The target is a PRD domain-containing protein from Entomospira.

Target sequence: MDRFNVLRSGGVIDRDTYEQLIRILDKLEIHRDLPISDENGSGLMVYLGLMLMRFKRNEVSAPMASELFEEFKVHKSYYSIALEVIEEIEAMIDLHIPESERQYLVANIFTILDPDGKK

Starting nanobody, numbered sequentially along the chain: QVQLQESGGGLVQAGGSLRLSCAASGRTSSIIAMGWFRQAPGKEREFVAAIRVPRGSTKYVDSVKGRFTISRDNSKNTVYLEMNSLKPEDTAVYYCGALVAFVAGFDHPEYYNYWGQGTQVTVSS

In silico complex, binder last:
């Protein structure tokens, strides 16, 4: 929760986005049984906040370097799970997430899934 | 858990030089970028320079280009900021940050997950 307060008080995200993030993360923890902790989930929290604020400005992130993104796709079962999480987020926000944003969401979800046990 | 420790701050005359160091410890394998930020009294923490750990690409705020150089040692656990041609407006507390989130930009302090305690740099006129 400290990360949400820092983003809110710093003007990075507005109140509506802050409340939406809380709802998204709560639903992901409950419905996906996603093992989110303060340590492994901070990247996803930051990224979602920034992404939602970009959408309000009709902006999108620059794409991930393709050779880096290919490294995530190699883990086929974890990649498939990350795509399912992204689809749930899309349903919650009632928006299609552009490819460049999906690439970064995959990477940040992998931090939570931790397929290699390195993180 | 990443711990960061800055060193190398101090008082210098305008036109002088300082070298800041930031040593990272703990779970350093998760670090994808390290950066230097600064905060003058009554101001927000602002971006100075950053380096991506695996590939070494760098970024600088325009006001320090050509004067400051960010680098890291072969151990990949320490980054440096060489500050030359210092000006009074460079006076601030300088913070080292570590980024473990995958994001497109790495020049926003709000993206960084871990911070050092800061080191004071004072440039006298």
């Amino acid at each position: 929760m400290d990360r949400f307060n820092v983003l809110r008080s710093g003007g990075v995200i507005d109140r509506d986005t802050y409340e939406q993030l809380i709802r998204i993360l709560d639903k992901l923890e409950i419905h996906r049984d996603l093992p989110i902790s303060d340590e492994n989930g901070s990247g996803l929290m930051v990224y979602l906040g920034l992404m939602l604020m970009r959408f309000k400005r009709n902006e999108v992130s620059a794409p991930m370097a393709s050779e880096l993104f290919e490294e995530f796709k190699v883990h086929k079962s974890y990649y498939s799970i990350a795509l399912e999480v992204i689809e749930e987020i899309e349903a919650m926000i009632d928006l299609h997430i552009p490819e460049s944003e999906r690439q970064y969401l995959v990477a940040n979800i992998f931090t939570i899934l931790d397929p290699d046990g390195k993180k | 858990q990443v711990q960061l420790q800055e060193s190398g701050g101090g008082l210098v005359q305008a036109g002088g030089s300082l070298r800041l160091s930031c040593a990272a410890s703990g779970r350093t394998s998760s670090i994808i970028a390290m950066g230097w930020f600064r905060q003058a009294p009554g101001k927000e923490r602002e971006f100075v320079a950053a380096i991506r750990v695996p590939r070494g690409s760098t970024k600088y705020v325009d006001s320090v280009k050509g004067r400051f150089t960010i680098s890291r040692d072969n151990s990949k656990n320490t980054v440096y900021l060489e500050m030359n041609s210092l000006k009074p407006e460079d006076t601030a507390v300088y913070y080292c940050g570590a980024l473990v989130a995958f994001v497109a930009g790495f020049d926003h302090p709000e993206y960084y997950n871990y911070w050092g305690q800061g080191t004071q740099v004072t440039v006298s006129s």

Nothing here was measured in an assay: all structures and effects on binding are model predictions.

## Mutant 1: Ala101→Val

With Ala101→Val in CDR3, the binder's predicted affinity stays about where it was. Alanine rests against target Gly43, and the larger valine also reaches target Val46. That extra hydrophobic contact is not enough to replace the starting design as the baseline, the best design so far.

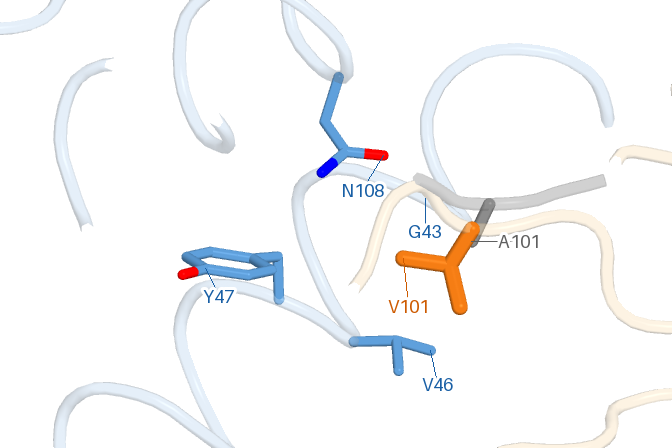
Ala101→Val near target Gly43, Val46 and Tyr47, with the old side chain gray, the new one orange and target residues blue. The close-ups each come from a single predicted structure, whose polar contacts are dashed; the description keeps to bonds found in a majority of the models.

## Mutant 2: Ala104→Val

The CDR3 mutant Ala104→Val is predicted to bind far worse than the baseline. The binder's alanine sits against target Tyr104, whereas the mutant cannot be placed reliably on the target. Valine's branched side chain may be too bulky for this spot.

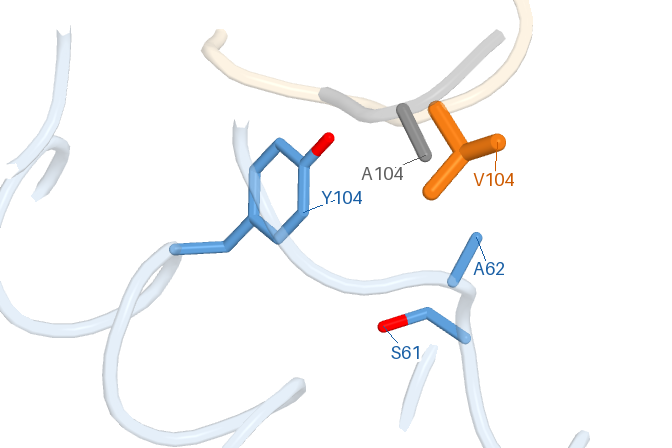
Ala104→Val beside target Ser61, Ala62 and Tyr104.

## Mutant 3: Phe102→Ser

What Phe102→Ser produces is much weaker predicted binding. This CDR3 phenylalanine lies against target Phe72, Ala107 and Asn108, and its backbone hydrogen-bonds to Asn108. With serine, no convincing complex emerges, probably because a small polar side chain cannot replace the ring's packing.

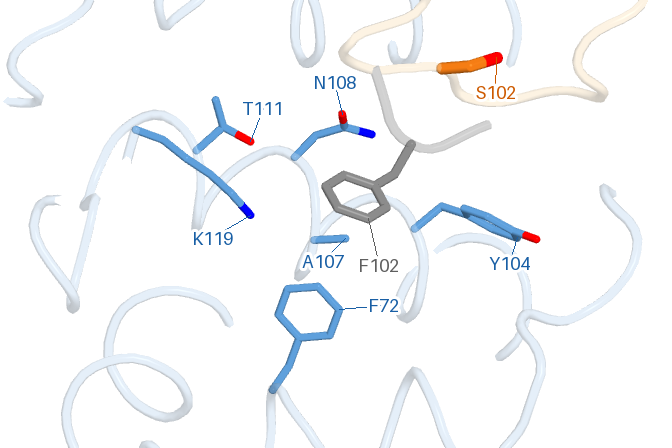
Phe102→Ser laid onto the baseline's pose, near target Phe72, Ala107 and Asn108.

## Mutant 4: Val100→Asn + Ala101→Val + Phe102→Tyr + Asn113→Asp

With these four CDR3 swaps, predicted affinity rises. Asn100 grazes target Gly43, where valine had no steady contact. Val101 spans target Gly43, Val46 and Tyr47, and Tyr102 preserves phenylalanine's contacts. Position 113 trades a hydrogen bond to target Ser42 for a salt bridge with target Arg3. That charge pairing plausibly helps, but it is not tested alone. All four swaps enter the baseline.

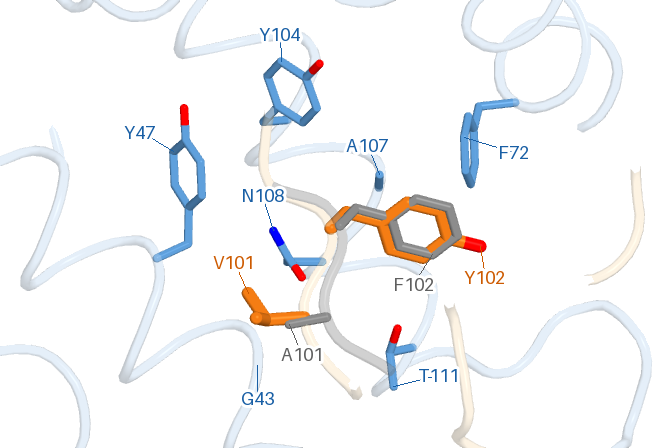
Phe102→Tyr and Ala101→Val among target Gly43, Tyr47, Phe72 and Asn108.

## Mutant 5: Ser29→Asn + Val101→Pro + Tyr102→Glu + Glu110→Tyr

This mutant, altered in CDR1 and CDR3, is a far worse binder than the baseline in the model. Its placement is uncertain. The binder's Ser29 and Glu110 only brush the target, while Val101 and Tyr102 pack against it. Proline may distort the loop and glutamate puts charge on a largely nonpolar patch, though no single swap can be blamed.

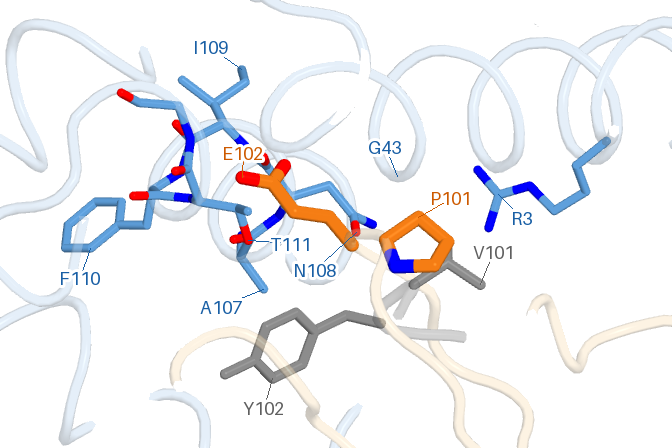
Tyr102→Glu and Val101→Pro laid onto the baseline's pose, near target Gly43, Ala107 and Asn108.

## Mutant 6: Ala104→Pro

Ala104→Pro produces weaker predicted binding. Proline still meets target Tyr104, but the binder's Val101 and Val103 both lose touch with target Tyr47. Its rigid ring may shift the neighboring stretch of CDR3.

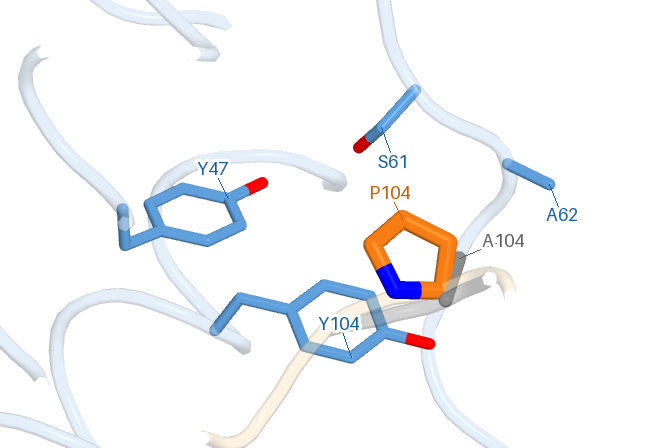
Ala104→Pro with target Tyr47, Ala62 and Tyr104.

## Mutant 7: Ser29→Thr + Arg55→Leu + Tyr102→Arg + Tyr111→Leu

With these swaps across all three CDRs, computed affinity falls sharply. No dependable binding arrangement is found. In the baseline, Arg55 leans on target Leu68 and forms a salt bridge with target Glu71, which leucine cannot do. The binder also gives up the ring at 102 and the Tyr111 ring that covers target Leu50. Any of these losses could contribute.

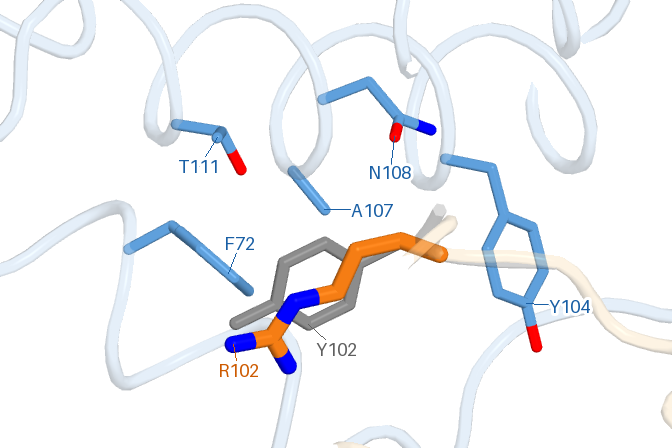
Tyr102→Arg near target Phe72, Ala107 and Asn108.

## Mutant 8: Ser29→Arg

The CDR1 mutant Ser29→Arg is expected to bind about as well as the baseline. Serine skims target Lys118, and arginine instead skims target Asp116 and Gly117 without forming a salt bridge. This position seems peripheral, and the baseline keeps serine.

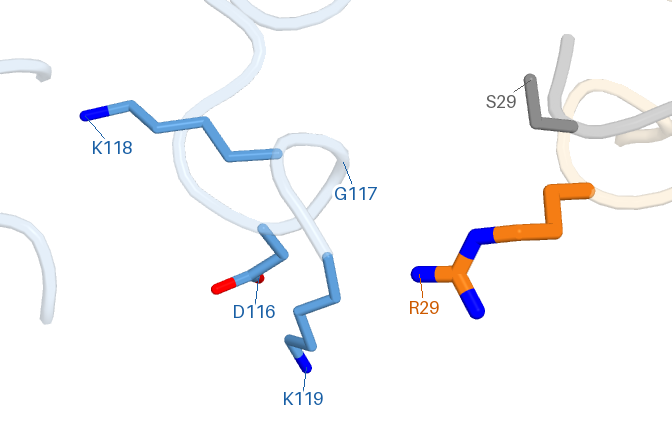
Ser29→Arg beside target Asp116, Gly117 and Lys118.

## Mutant 9: Tyr102→His

What Tyr102→His produces is weaker modelled binding. Histidine keeps the contacts with target Ala107 and Asn108, including the backbone hydrogen bond, but loses target Phe72. A new backbone hydrogen bond from binder Tyr111 to target Arg3 does not compensate. The smaller, more polar ring probably fills this site less well.

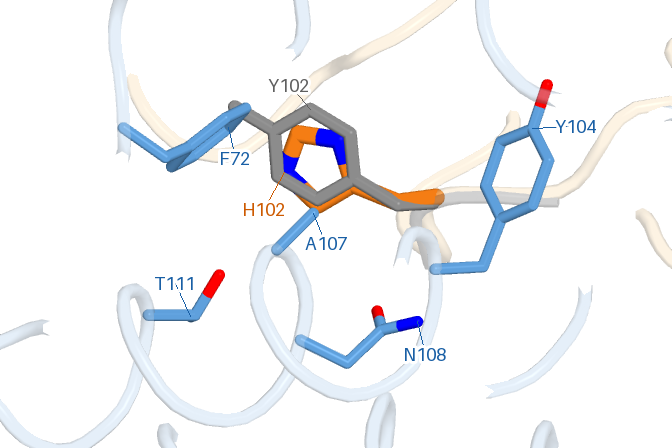
Tyr102→His with target Phe72, Ala107 and Asn108.

## Mutant 10: Arg27→Lys + Ser29→Asp + Val101→Gln + Asp113→Trp

With these CDR1 and CDR3 swaps, predicted affinity drops steeply. The model cannot settle on a complex. The baseline's Arg27 rests on target Glu39, Val101 on target Val46 and Tyr47, and Asp113 pairs with target Arg3. Tryptophan cannot form that salt bridge, and glutamine makes a greasy contact polar, but their effects cannot be separated from the others.

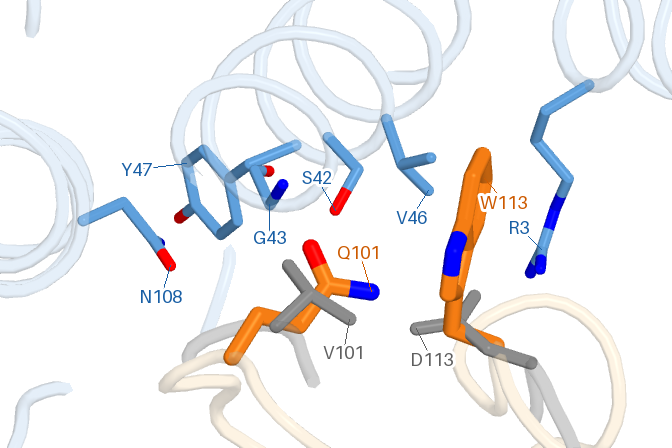
Val101→Gln and Asp113→Trp near target Arg3, Val46 and Tyr47.

## Mutant 11: Tyr102→Phe

The Tyr102→Phe mutant is predicted to be about as good a binder as the baseline. Phenylalanine retains tyrosine's contacts and adds target Thr111. The six-membered ring appears to matter more than the hydroxyl. Tyrosine stays.

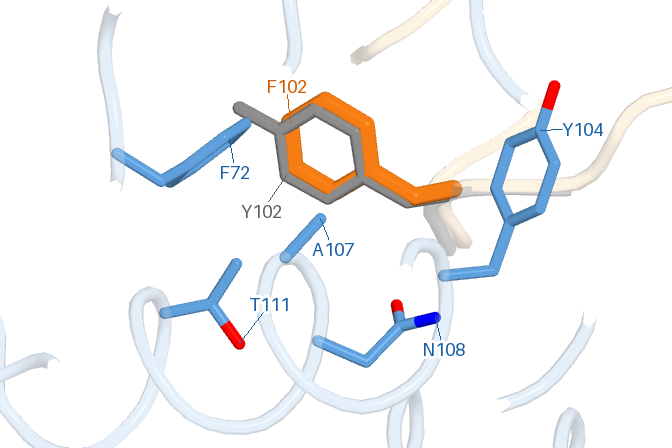
Tyr102→Phe with target Phe72, Ala107, Asn108 and Thr111.

## Mutant 12: Gly105→Asp

Gly105→Asp in CDR3 produces tighter predicted binding. Neither residue touches the target steadily. Elsewhere, binder Tyr102 gains target Thr111, while binder Arg27 stops packing against target Glu39. These contacts do not clearly explain the gain, although replacing a flexible glycine might steady the loop. Asp105 joins the baseline.

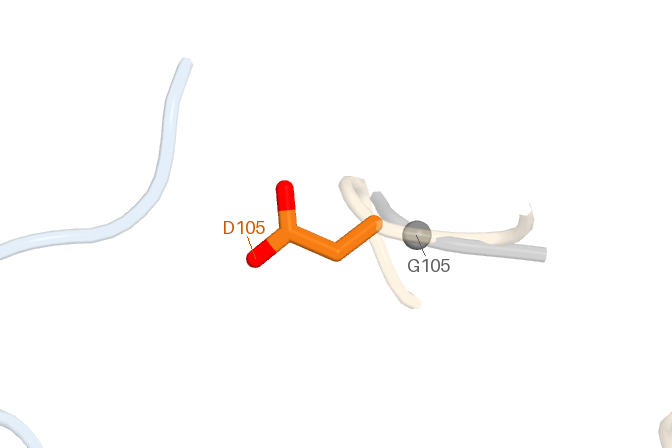
Gly105→Asp, with no target residue close enough to be drawn.

## Mutant 13: Val53→Leu + Pro54→Ile + Asn100→Val + Tyr102→Phe

With these CDR2 and CDR3 swaps, computed affinity is essentially unchanged. Position 53 has no steady contact either way, and position 54 exchanges packing against target Lys119 for a glancing touch on target Leu68. Val100 loses asparagine's faint contact with target Gly43, while Phe102 matches tyrosine's contacts. None is carried forward.

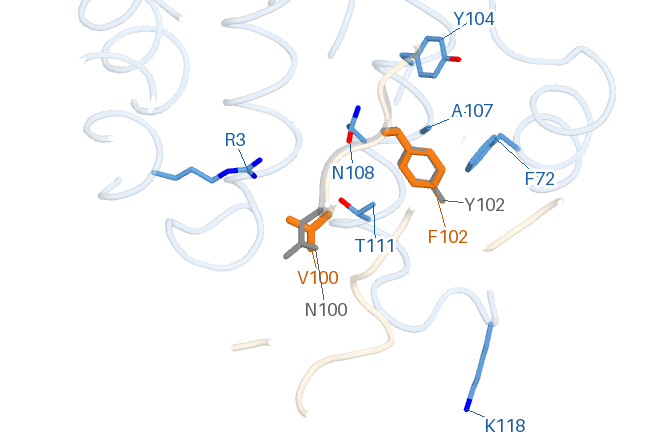
Tyr102→Phe and Asn100→Val, with target Arg3, Phe72, Asn108 and Thr111.

## Mutant 14: Ala104→Pro

Tried again on the baseline containing Asp105, Ala104→Pro is predicted to be a worse binder. Proline keeps target Tyr104, but binder Val101 once more loses target Tyr47. The repeat supports the idea that proline disturbs nearby packing.

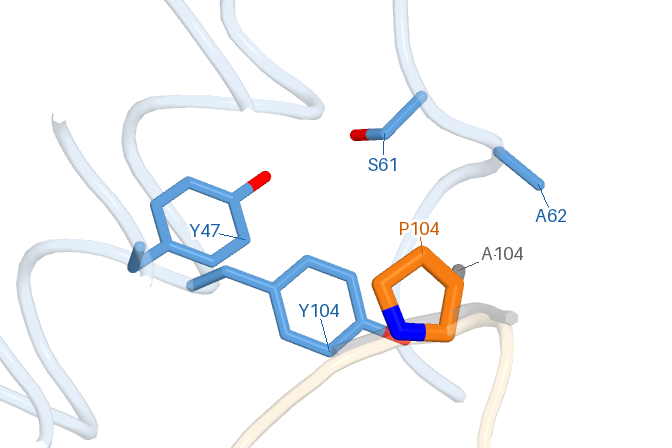
Ala104→Pro near target Tyr47, Ser61 and Tyr104.

## Mutant 15: Pro54→Leu

What Pro54→Leu in CDR2 produces is tighter predicted binding. Proline lies against target Lys119, whereas leucine nestles against target Leu68, Glu71 and Phe72, and binder Arg55 gains target Glu67. Leucine probably reaches this partly hydrophobic helical surface better than proline does, or than isoleucine did amid other swaps. Leu54 is kept.

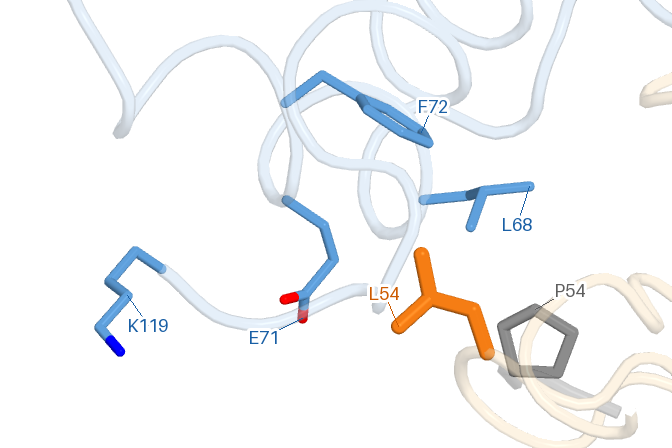
Pro54→Leu with target Leu68, Glu71, Phe72 and Lys119.

## What the target wants

The best design carries Pro54→Leu + Val100→Asn + Ala101→Val + Phe102→Tyr + Gly105→Asp + Asn113→Asp. It is predicted to bind far better than the starting nanobody, with a confidently modelled interface.

Final sequence: QVQLQESGGGLVQAGGSLRLSCAASGRTSSIIAMGWFRQAPGKEREFVAAIRVLRGSTKYVDSVKGRFTISRDNSKNTVYLEMNSLKPEDTAVYYCGALNVYVADFDHPEYYDYWGQGTQVTVSS

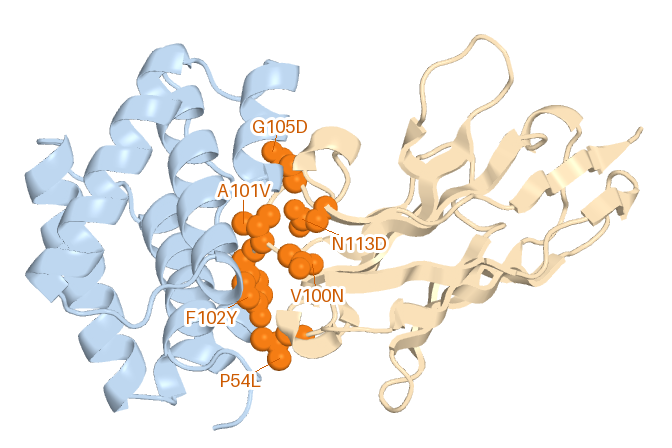
The whole final complex, with the target pale blue, the binder pale orange and side chains that differ from the start as orange spheres.

In CDR3, the predictions favor tyrosine or phenylalanine at 102, against target Phe72, Ala107, Asn108 and Thr111, and a small alanine at 104, against target Tyr104. Alanine or valine suits 101. Binder Val103 and Tyr111 cover target Tyr47 and Leu50, though neither is varied alone. Aspartate is favored at 105 despite making no steady contact.

In CDR2, the predictions favor leucine at 54, which shares target Leu68 with the binder's Arg52 and Arg55. Salt bridges join binder Arg27, Arg55 and Asp113 to target Glu39, Glu71 and Arg3, respectively. These charges look worth keeping, although they are changed only alongside other swaps.

The predictions argue against serine or histidine at binder position 102, valine or proline at 104, and combinations that put charge at 102 or remove several established contacts at once.